# Mutating a nanobody against a bacterial DUF5753 protein

The starting nanobody sits along a helix of its target, a bacterial DUF5753 domain-containing protein. CDR2 meets one end of the helix, CDR1 and CDR3 the middle, and framework phenylalanines the other end. Structures and binding effects alike come from computer prediction, with nothing measured.

Target sequence: MVQMVIDGDTLHLRMRGIDQILALRSELSVPLAHIRAVTIRPTEAHSWFHGLRFGTNLPGVVTAGTFLTGDGLVFWDVHDPDKTIALDIEHEFYKRVIVEVEGSPEDAAAQIDAARETVLRRS

Starting nanobody sequence: QVQLVESGGGLVQAGDSLRLSCAASGLTDSNYIMGWFRQAPGREREFVASISWSTGKAYGTDSVKGRFAISRDNAKNTMYLQMNSLKPEDTAVYYCAAKTFYLAPGQYPYWGQGTQVTVSS

Predicted starting complex, target first:
């Protein structure tokens, strides 16, 4: 699970607890302008063994880290697949970011949308 | 399929209040973001506020500094924009818009026809 923080034109995803160790980082930052799409409850979150983790599908197992998939590099931090969003990103190291958010994924997606609309309209 | 109809615009004096309504039809689920945009003559269309249809949580009202509030009524499938302490610079055509999920800015596929708000000094 990550904490979302929007600071000016940048979305920060801050890892908590053991996820920092599993991901080998405490924060992932993405310019709002580089977010191409946001998906609520992506299909991958319920089928996390497809190309992301091989060999385990244990209830309550924490899944965090950087993964190479057929579609490129994916950042993954999911404990509860029902609370996830996916970010499709351009011009960044990761092509896709799949994370569990603190609140509802609907609210997370709406917050990101409003922030992008506000930031891009200032220029 | 999705149709949006704005109402509640008009001519008012500075300091007055006005409530805009956006009646929505054709919403097949609750996974929509609905928003208000405005366009003054000679200016680009600008974002005012948005609301998550599933939770009712509002975003983006900061540009009008607590004077405008967005809300919804699920029973009537209607979104509202309450505009208080109106100023002449709020004069614009106000549009409601909807999208089924987050896309790049300006990718709201559904728009209303707009309602004129004119604020005289």
């Amino acid at each position: 699970m990550v904490q979302m923080v929007i600071d000016g034109d940048t979305l920060h995803l801050r890892m908590r607890g053991i996820d920092q160790i599993l991901a080998l980082r405490s924060e992932l930052s993405v310019p709002l302008a580089h977010i191409r799409a946001v998906t609520i409850r992506p299909t991958e979150a319920h089928s996390w063994f497809h190309g992301l983790r091989f060999g385990t599908n244990l209830p309550g197992v924490v899944t965090a880290g950087t993964f190479l998939t057929g579609d490129g590099l994916v950042f993954w931090d999911v404990h509860d697949p029902d609370k996830t969003i996916a970010l499709d990103i351009e011009h960044e190291f990761y092509k896709r970011v799949i994370v569990e958010v603190e609140g509802s994924p609907e609210d997370a997606a709406a917050q990101i949308d409003a922030a992008r609309e506000t930031v891009l309209r200032r220029s | 399929q999705v149709q949006l109809v704005e109402s509640g615009g008009g001519l008012v004096q500075a300091g007055d209040s006005l409530r805009l309504s956006c009646a929505a039809s054709g919403l097949t689920d609750s996974n929509y973001i609905m928003g208000w945009f405005r366009q003054a003559p000679g200016r680009e269309r600008e974002f005012v506020a948005s609301i998550s249809w599933s939770t009712g949580k509002a975003y983006g009202t900061d540009s009008v500094k607590g004077r405008f509030a967005i809300s919804r009524d699920n029973a009537k499938n209607t979104m509202y924009l309450q505009m208080n302490s109106l100023k002449p610079e709020d004069t614009a055509v106000y549009y409601c818009a909807a999208k089924t999920f987050y896309l790049a800015p300006g990718q709201y596929p559904y728009w209303g026809q707009g309602t004129q708000v004119t604020v005289s000094s």

Numbering runs sequentially along each chain, without an antibody scheme. Every mutation is in the binder, and each step is made on, and compared with, the best design so far.

## p.Ser54Leu and p.Tyr59Asn

In CDR2, Ser54 grazes target Glu106, while Tyr59 hydrogen-bonds to target Asp107's backbone and rests on Ala110, Gln111 and Ala114. Is this pair predicted to strengthen or weaken binding?

To weaken it greatly, leaving no reliable pose. Losing the broad ring is a plausible cause, though Leu54 may contribute.

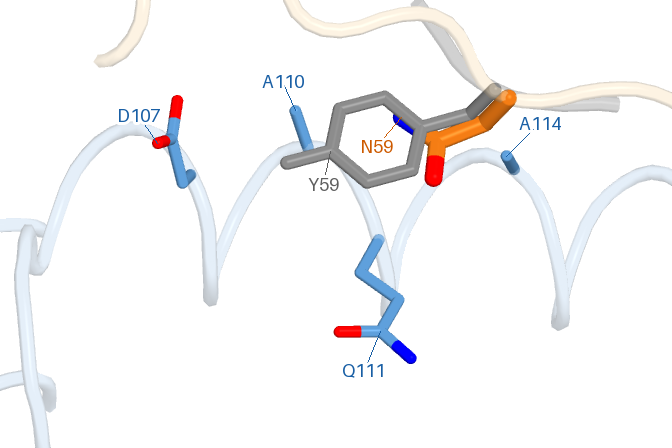
Binder p.Tyr59Asn (old side chain gray, new orange) beside target Asp107, Ala110, Gln111 and Ala114 (blue). In every panel, a dashed line is a polar contact in that particular model; a bond that most other predictions lack is treated as absent in the text.

## p.Lys99Ile, p.Tyr102Asn and p.Pro105Ala

In CDR3, Lys99 forms a salt bridge with target Asp113. Tyr102 brushes target Val38, and Pro105 brushes target Arg116 and Leu120. Would these mutations be a gain or a loss?

A large predicted loss, with no dependable placement. Isoleucine cannot pair with a carboxylate, which may explain it.

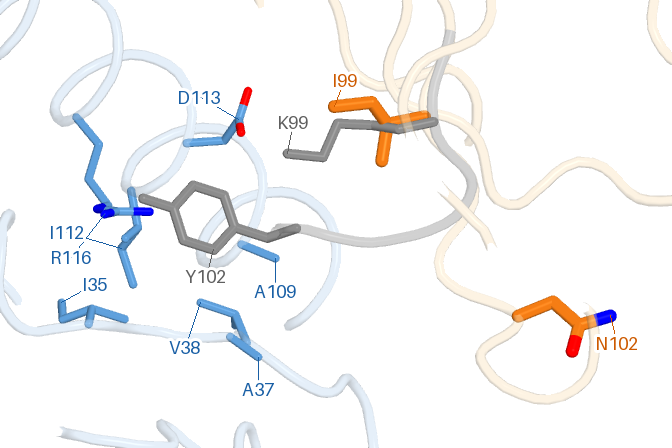
p.Lys99Ile and p.Tyr102Asn on the earlier pose, near target Val38 and Asp113.

## p.Phe101Leu, p.Tyr102Arg and p.Pro105Asp

CDR3's Phe101 and Tyr102 only skim target Val38, and Pro105 skims target Arg116 and Leu120. Where does this variant stand?

Far ahead in predicted binding, and it is carried forward. Leu101 nestles against target Ile40 and Glu106 and makes a backbone-to-backbone hydrogen bond with Ile40, which binder Asn31 now touches too. Arg102 and Asp105 make only glancing contact. The loop seems to fit the strand beside the helix better, though no single mutation can take the credit.

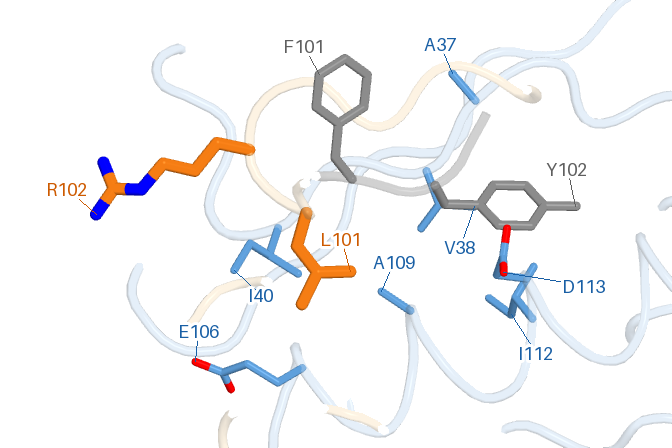
p.Phe101Leu and p.Tyr102Arg near target Val38, Ile40 and Glu106.

## p.Ser52Arg and p.Gly106Asp

Ser52 in CDR2 lightly touches target Glu106, Asp107 and Ala110, and Gly106 in CDR3 shares a backbone hydrogen bond with target Arg36. Which way does binding move?

Downward, in the prediction. Arg52 gains a salt bridge to target Asp107, but binder Thr55 loses its hold on that residue, and Asn31 leaves target Ile40. Binder Asp106 merely grazes target Arg122. The new charge pair apparently fails to repay these losses.

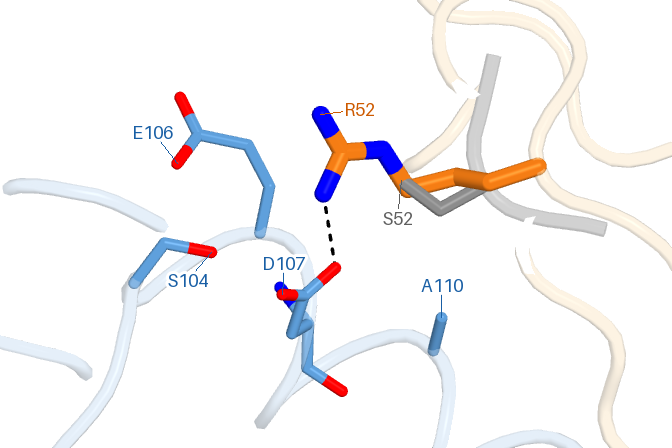
p.Ser52Arg near target Glu106, Asp107 and Ala110.

## p.Tyr108Ile

Tyr108 in CDR3 hydrogen-bonds to target Asp113 and lies against both it and Glu117. Does the variant gain or lose affinity?

It loses much of its predicted affinity, and its pose becomes uncertain. Isoleucine keeps hydrophobic bulk, so this acidic patch probably needs tyrosine's hydroxyl, its flat ring, or both.

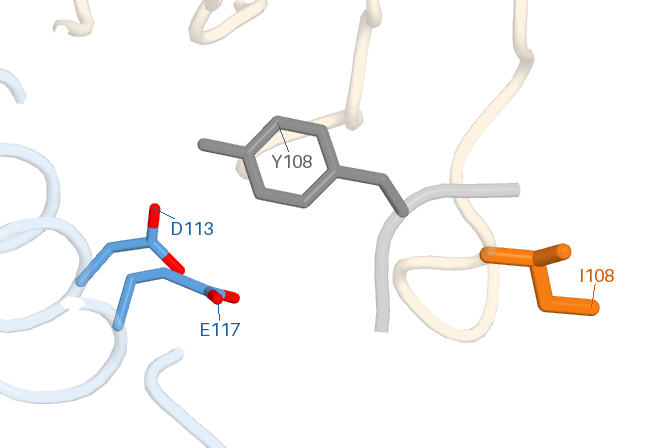
p.Tyr108Ile on the earlier pose, beside target Asp113 and Glu117.

## p.Ser50Arg, p.Arg102Lys and p.Asp105Met

All three make faint contact: CDR2's Ser50 with target Ala114, Arg102 with target Thr39 and Ile40, and Asp105 with target Arg36 and Ala37. Should binding strengthen or weaken?

It is predicted to weaken sharply, with no settled pose. Arg50 may crowd the helix, but the CDR3 mutations could also be responsible.

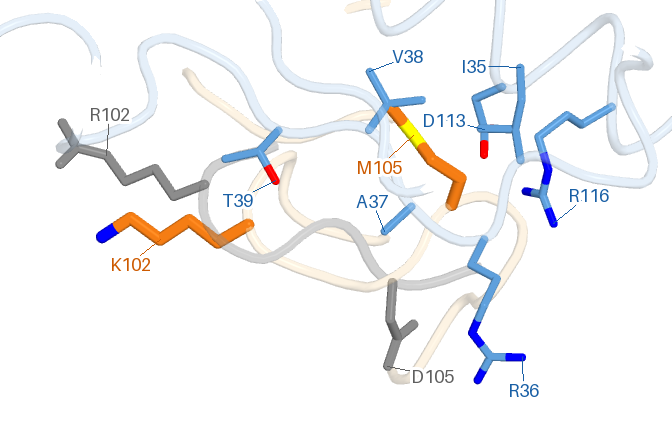
p.Asp105Met and p.Arg102Lys on the earlier pose, near target Arg36, Ala37 and Thr39.

## p.Lys57Leu

Lys57 in CDR2 leans on target Asp107. Would leucine be a gain or a loss?

A large computed loss, without a trustworthy pose. Although lysine makes no salt bridge here, its length and positive charge probably suit the acidic surroundings better than a branched hydrocarbon does.

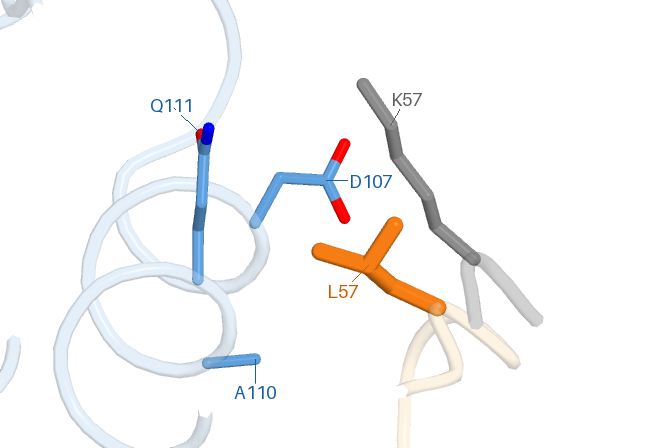
p.Lys57Leu near target Asp107, Ala110 and Gln111.

## p.Arg102Tyr and p.Tyr108Lys

Arg102 brushes target Thr39 and Ile40, while Tyr108 bonds to target Asp113 and covers Glu117. Where does this pair leave the design?

Far behind in predicted binding, with no clear docking position. The starting design docks with Tyr102, so suspicion falls on Lys108, despite its complementary charge.

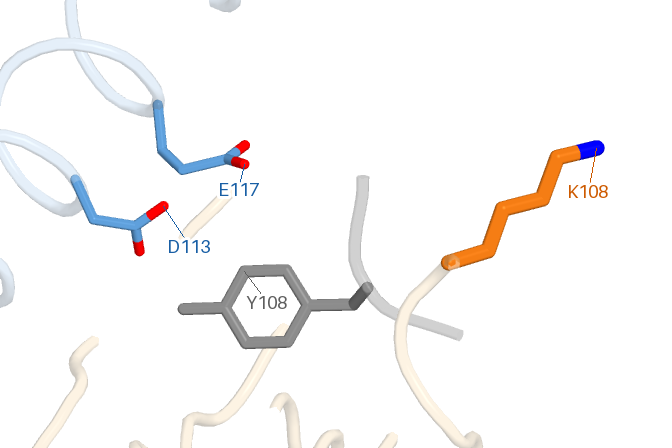
p.Tyr108Lys on the earlier pose, beside target Asp113 and Glu117.

## p.Lys57Ser and p.Tyr108Lys

Lys57 rests on target Asp107, and Tyr108 on target Asp113 and Glu117. Which direction does binding take?

Steeply downward, as modelled. The nanobody docks differently, with Ser57 against target Phe93 and Lys108 finding no lasting partner. Removing two supports along the helix likely undoes the original fit.

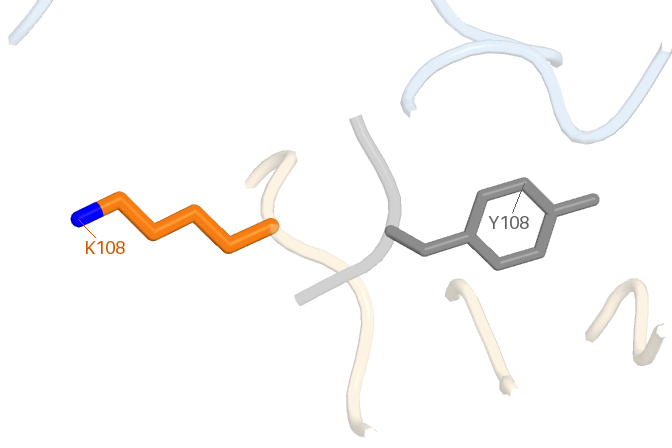
p.Tyr108Lys, with the old binder laid onto the new pose and no target residue close enough to draw.

## p.Ser52Asn and p.Asp105Pro

Ser52 skims target Glu106, Asp107 and Ala110, and Asp105 skims target Arg36 and Ala37. Is affinity gained or lost?

Predicted affinity is lost. Asn52 hydrogen-bonds to target Asp107 and the backbone of Glu106, and Pro105 settles against target Ala37 and Arg116. However, binder Leu101 loses its backbone bond to target Ile40, and Asn31 loses contact there too. That hold on the strand may be worth more than the additions.

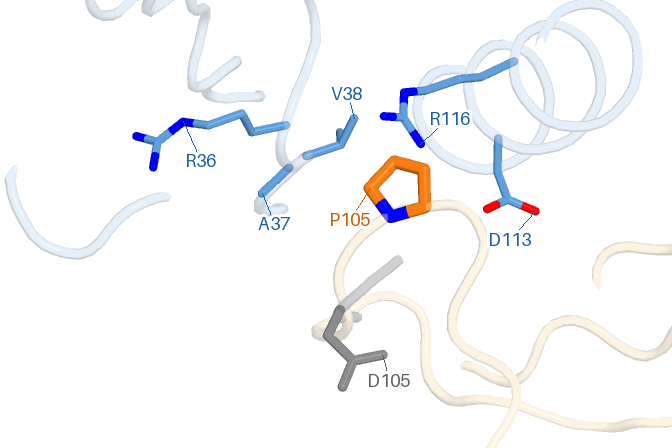
p.Asp105Pro near target Ala37 and Arg116, with the old binder laid onto the new pose.

## p.Ser50Asp

Ser50 just reaches target Ala114. Will aspartate strengthen or weaken binding?

It is predicted to weaken it severely, and no convincing pose emerges. A carboxylate here would probably be partly buried near target Asp113, an unfavorable setting for negative charge.

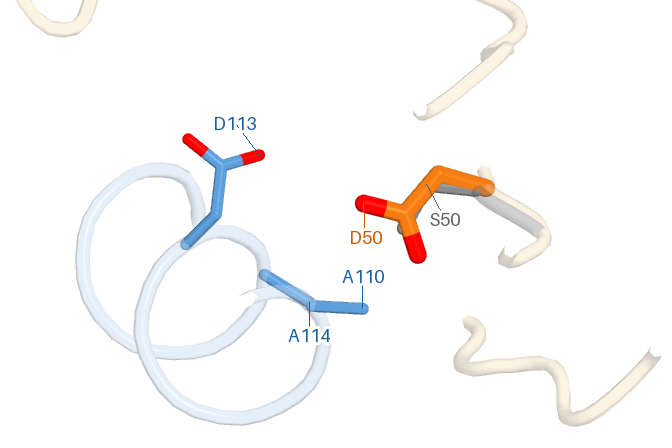
p.Ser50Asp on the earlier pose, near target Ala110, Asp113 and Ala114.

## p.Ser54Thr and p.Tyr108His

Ser54 grazes target Glu106, and Tyr108 donates a hydrogen bond to target Asp113. Would these modest substitutions be a gain or a loss?

A heavy predicted loss, with the pose unresolved. Histidine is aromatic but shorter than tyrosine and may not reach the aspartate. Thr54's share is unknown.

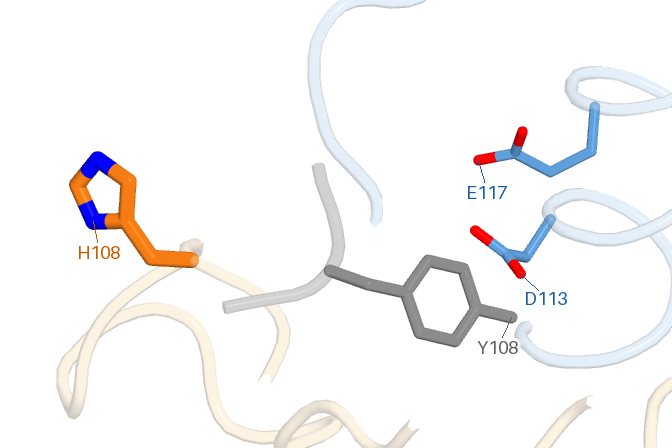
p.Tyr108His on the earlier pose, beside target Asp113 and Glu117.

## p.Ile33Leu and p.Tyr59Arg

Ile33 in CDR1 presses on target Ala110 and Asp113, while Tyr59 spans the helix from target Asp107 to Ala114. Where does this variant stand?

Far behind in the prediction, lacking a credible pose. Small alanines leave a shallow surface that may suit a ring better than arginine, and leucine's different branching could also spoil the fit.

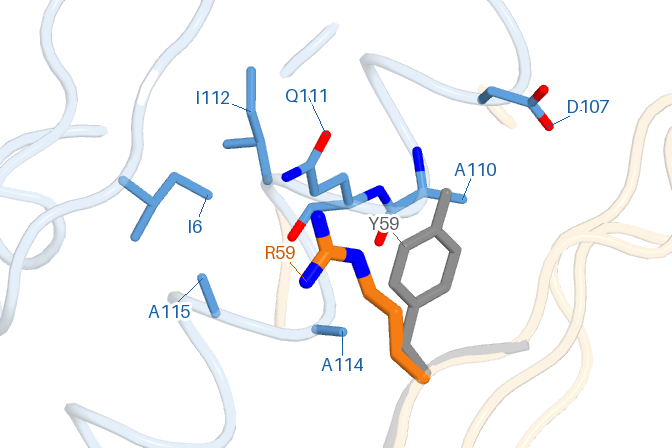
p.Tyr59Arg on the earlier pose, near target Asp107, Ala110, Gln111 and Ala114.

## p.Leu103Asn

Leu103 in CDR3 has no consistent contact with the target. Which way does binding move?

Upward, by prediction, and Asn103 is kept. It only brushes target Thr39, so contacts do not explain the gain. A polar residue may simply suit this part of the loop.

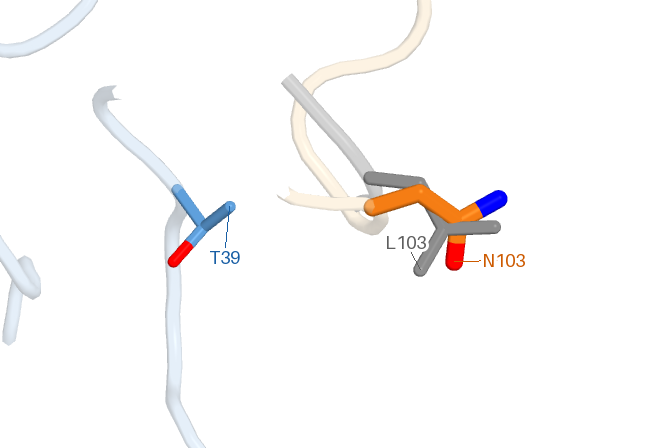
p.Leu103Asn near target Thr39.

## p.Tyr59Leu

Tyr59 covers target Ala110, Gln111 and Ala114 and bonds to the backbone of Asp107. Does leucine gain or lose affinity?

It loses a great deal of predicted affinity. The binder shifts to another pose, with Leu59 on target Ile40, Glu106, Ala109 and Ala110. Hydrophobicity alone apparently cannot replace the ring and its hydroxyl.

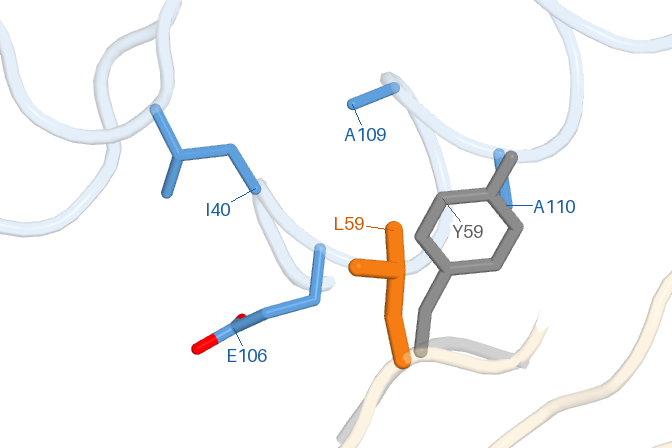
p.Tyr59Leu near target Ile40, Glu106, Ala109 and Ala110, with the old binder laid onto the new pose.

## p.Lys99Ser and p.Tyr108Lys

Lys99 and Tyr108 both grip target Asp113, though Lys99 also lies near the like charge of target Arg116. Should moving the lysine strengthen or weaken binding?

The prediction is much weaker binding and no reliable pose. Both established bonds to the aspartate are removed, and a relocated charge seems unable to replace them.

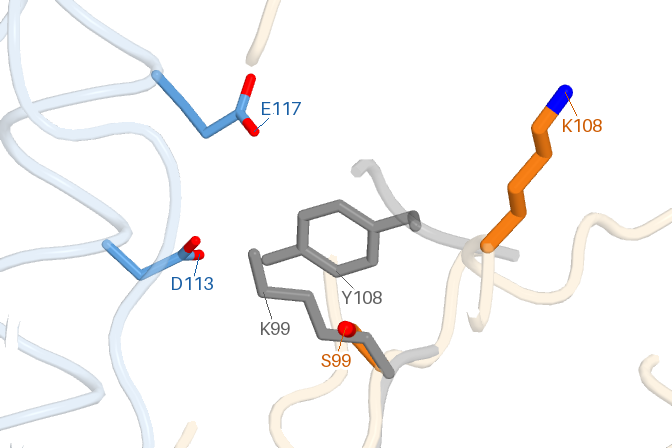
p.Tyr108Lys and p.Lys99Ser on the earlier pose, beside target Asp113 and Glu117.

## p.Ala104Ser and p.Gly106Asn

In CDR3, Ala104 skims target Ala37, Thr39 and Asp88, and Gly106's backbone now bonds to target Arg116. Would this pair be a gain or a loss?

Neither: predicted binding stays about level, and the pair is not kept. Ser104 touches what alanine did. Asn106 bonds to target Arg36's backbone instead, and binder Glu46 gains a salt bridge with target Arg121. The exchanges appear to cancel.

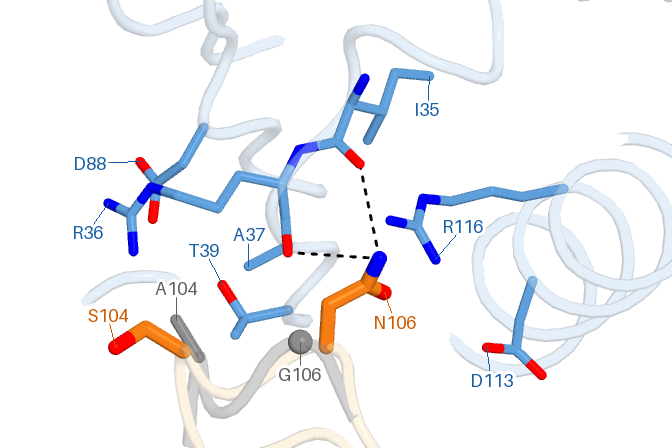
p.Gly106Asn and p.Ala104Ser near target Arg36, Ala37, Thr39 and Asp88.

## p.Ser52Ala and p.Thr100Arg

Ser52 lightly touches target Glu106, Asp107 and Ala110, while Thr100 in CDR3 has no regular partner. Where does this variant stand?

Ahead in predicted binding, and both mutations are kept. Ala52 retains the same light contacts and Arg100 finds no steady partner, but binder Arg102 now lies against target Ile40. The benefit may be indirect, and cannot be assigned to either mutation.

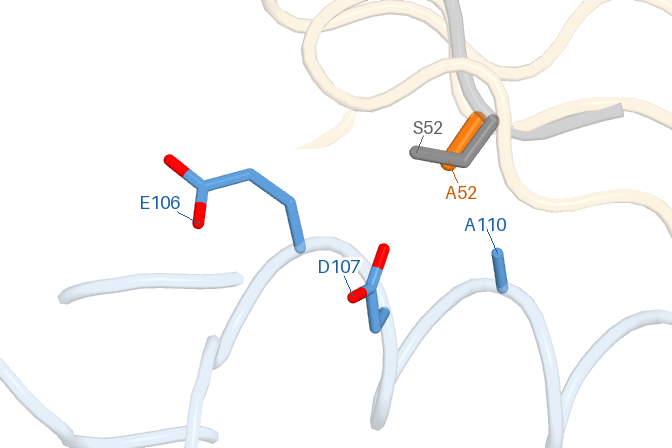
p.Ser52Ala near target Glu106, Asp107 and Ala110.

## The resulting design

The best design overall carries p.Ser52Ala, p.Thr100Arg, p.Phe101Leu, p.Tyr102Arg, p.Leu103Asn and p.Pro105Asp. Its predicted binding is far better than the starting design's, and its interface is modelled with confidence.

Final sequence: QVQLVESGGGLVQAGDSLRLSCAASGLTDSNYIMGWFRQAPGREREFVASIAWSTGKAYGTDSVKGRFAISRDNAKNTMYLQMNSLKPEDTAVYYCAAKRLRNADGQYPYWGQGTQVTVSS

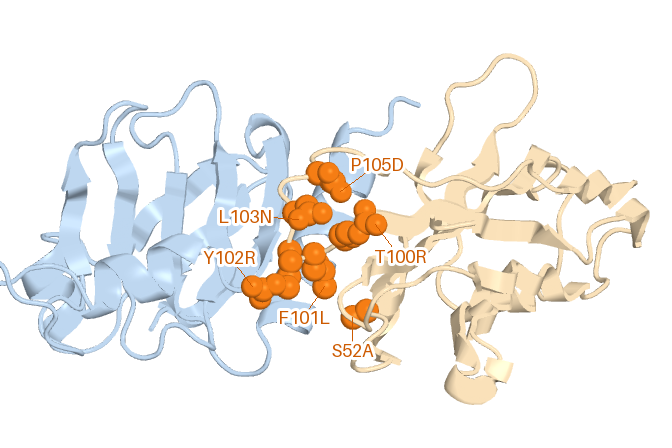
The whole final complex, with the target pale blue, the binder pale orange and the mutated side chains as orange spheres.

## What this target wants

The predictions favor a binder that holds the acidic helix with tyrosines and lysines. Binder Tyr59 covers target Ala110 to Ala114, and Lys57 joins Thr55 at target Asp107. Binder Tyr108 and Lys99 share target Asp113, although Lys99 is never mutated alone. Binder Ile33, Phe37 and Phe47 supply hydrophobic packing along the same helix.

The modelled gains come mostly with changes in CDR3. Favored designs have binder Leu101 backbone-bonded to target Ile40, with Asn31 and Arg102 alongside and a polar asparagine at 103. Small, neutral side chains appear best at binder positions 50 and 52.

The predictions disfavor replacing either anchoring tyrosine, putting leucine at binder position 57 or aspartate at 50, and adding polar contacts at the expense of the hold on target Ile40.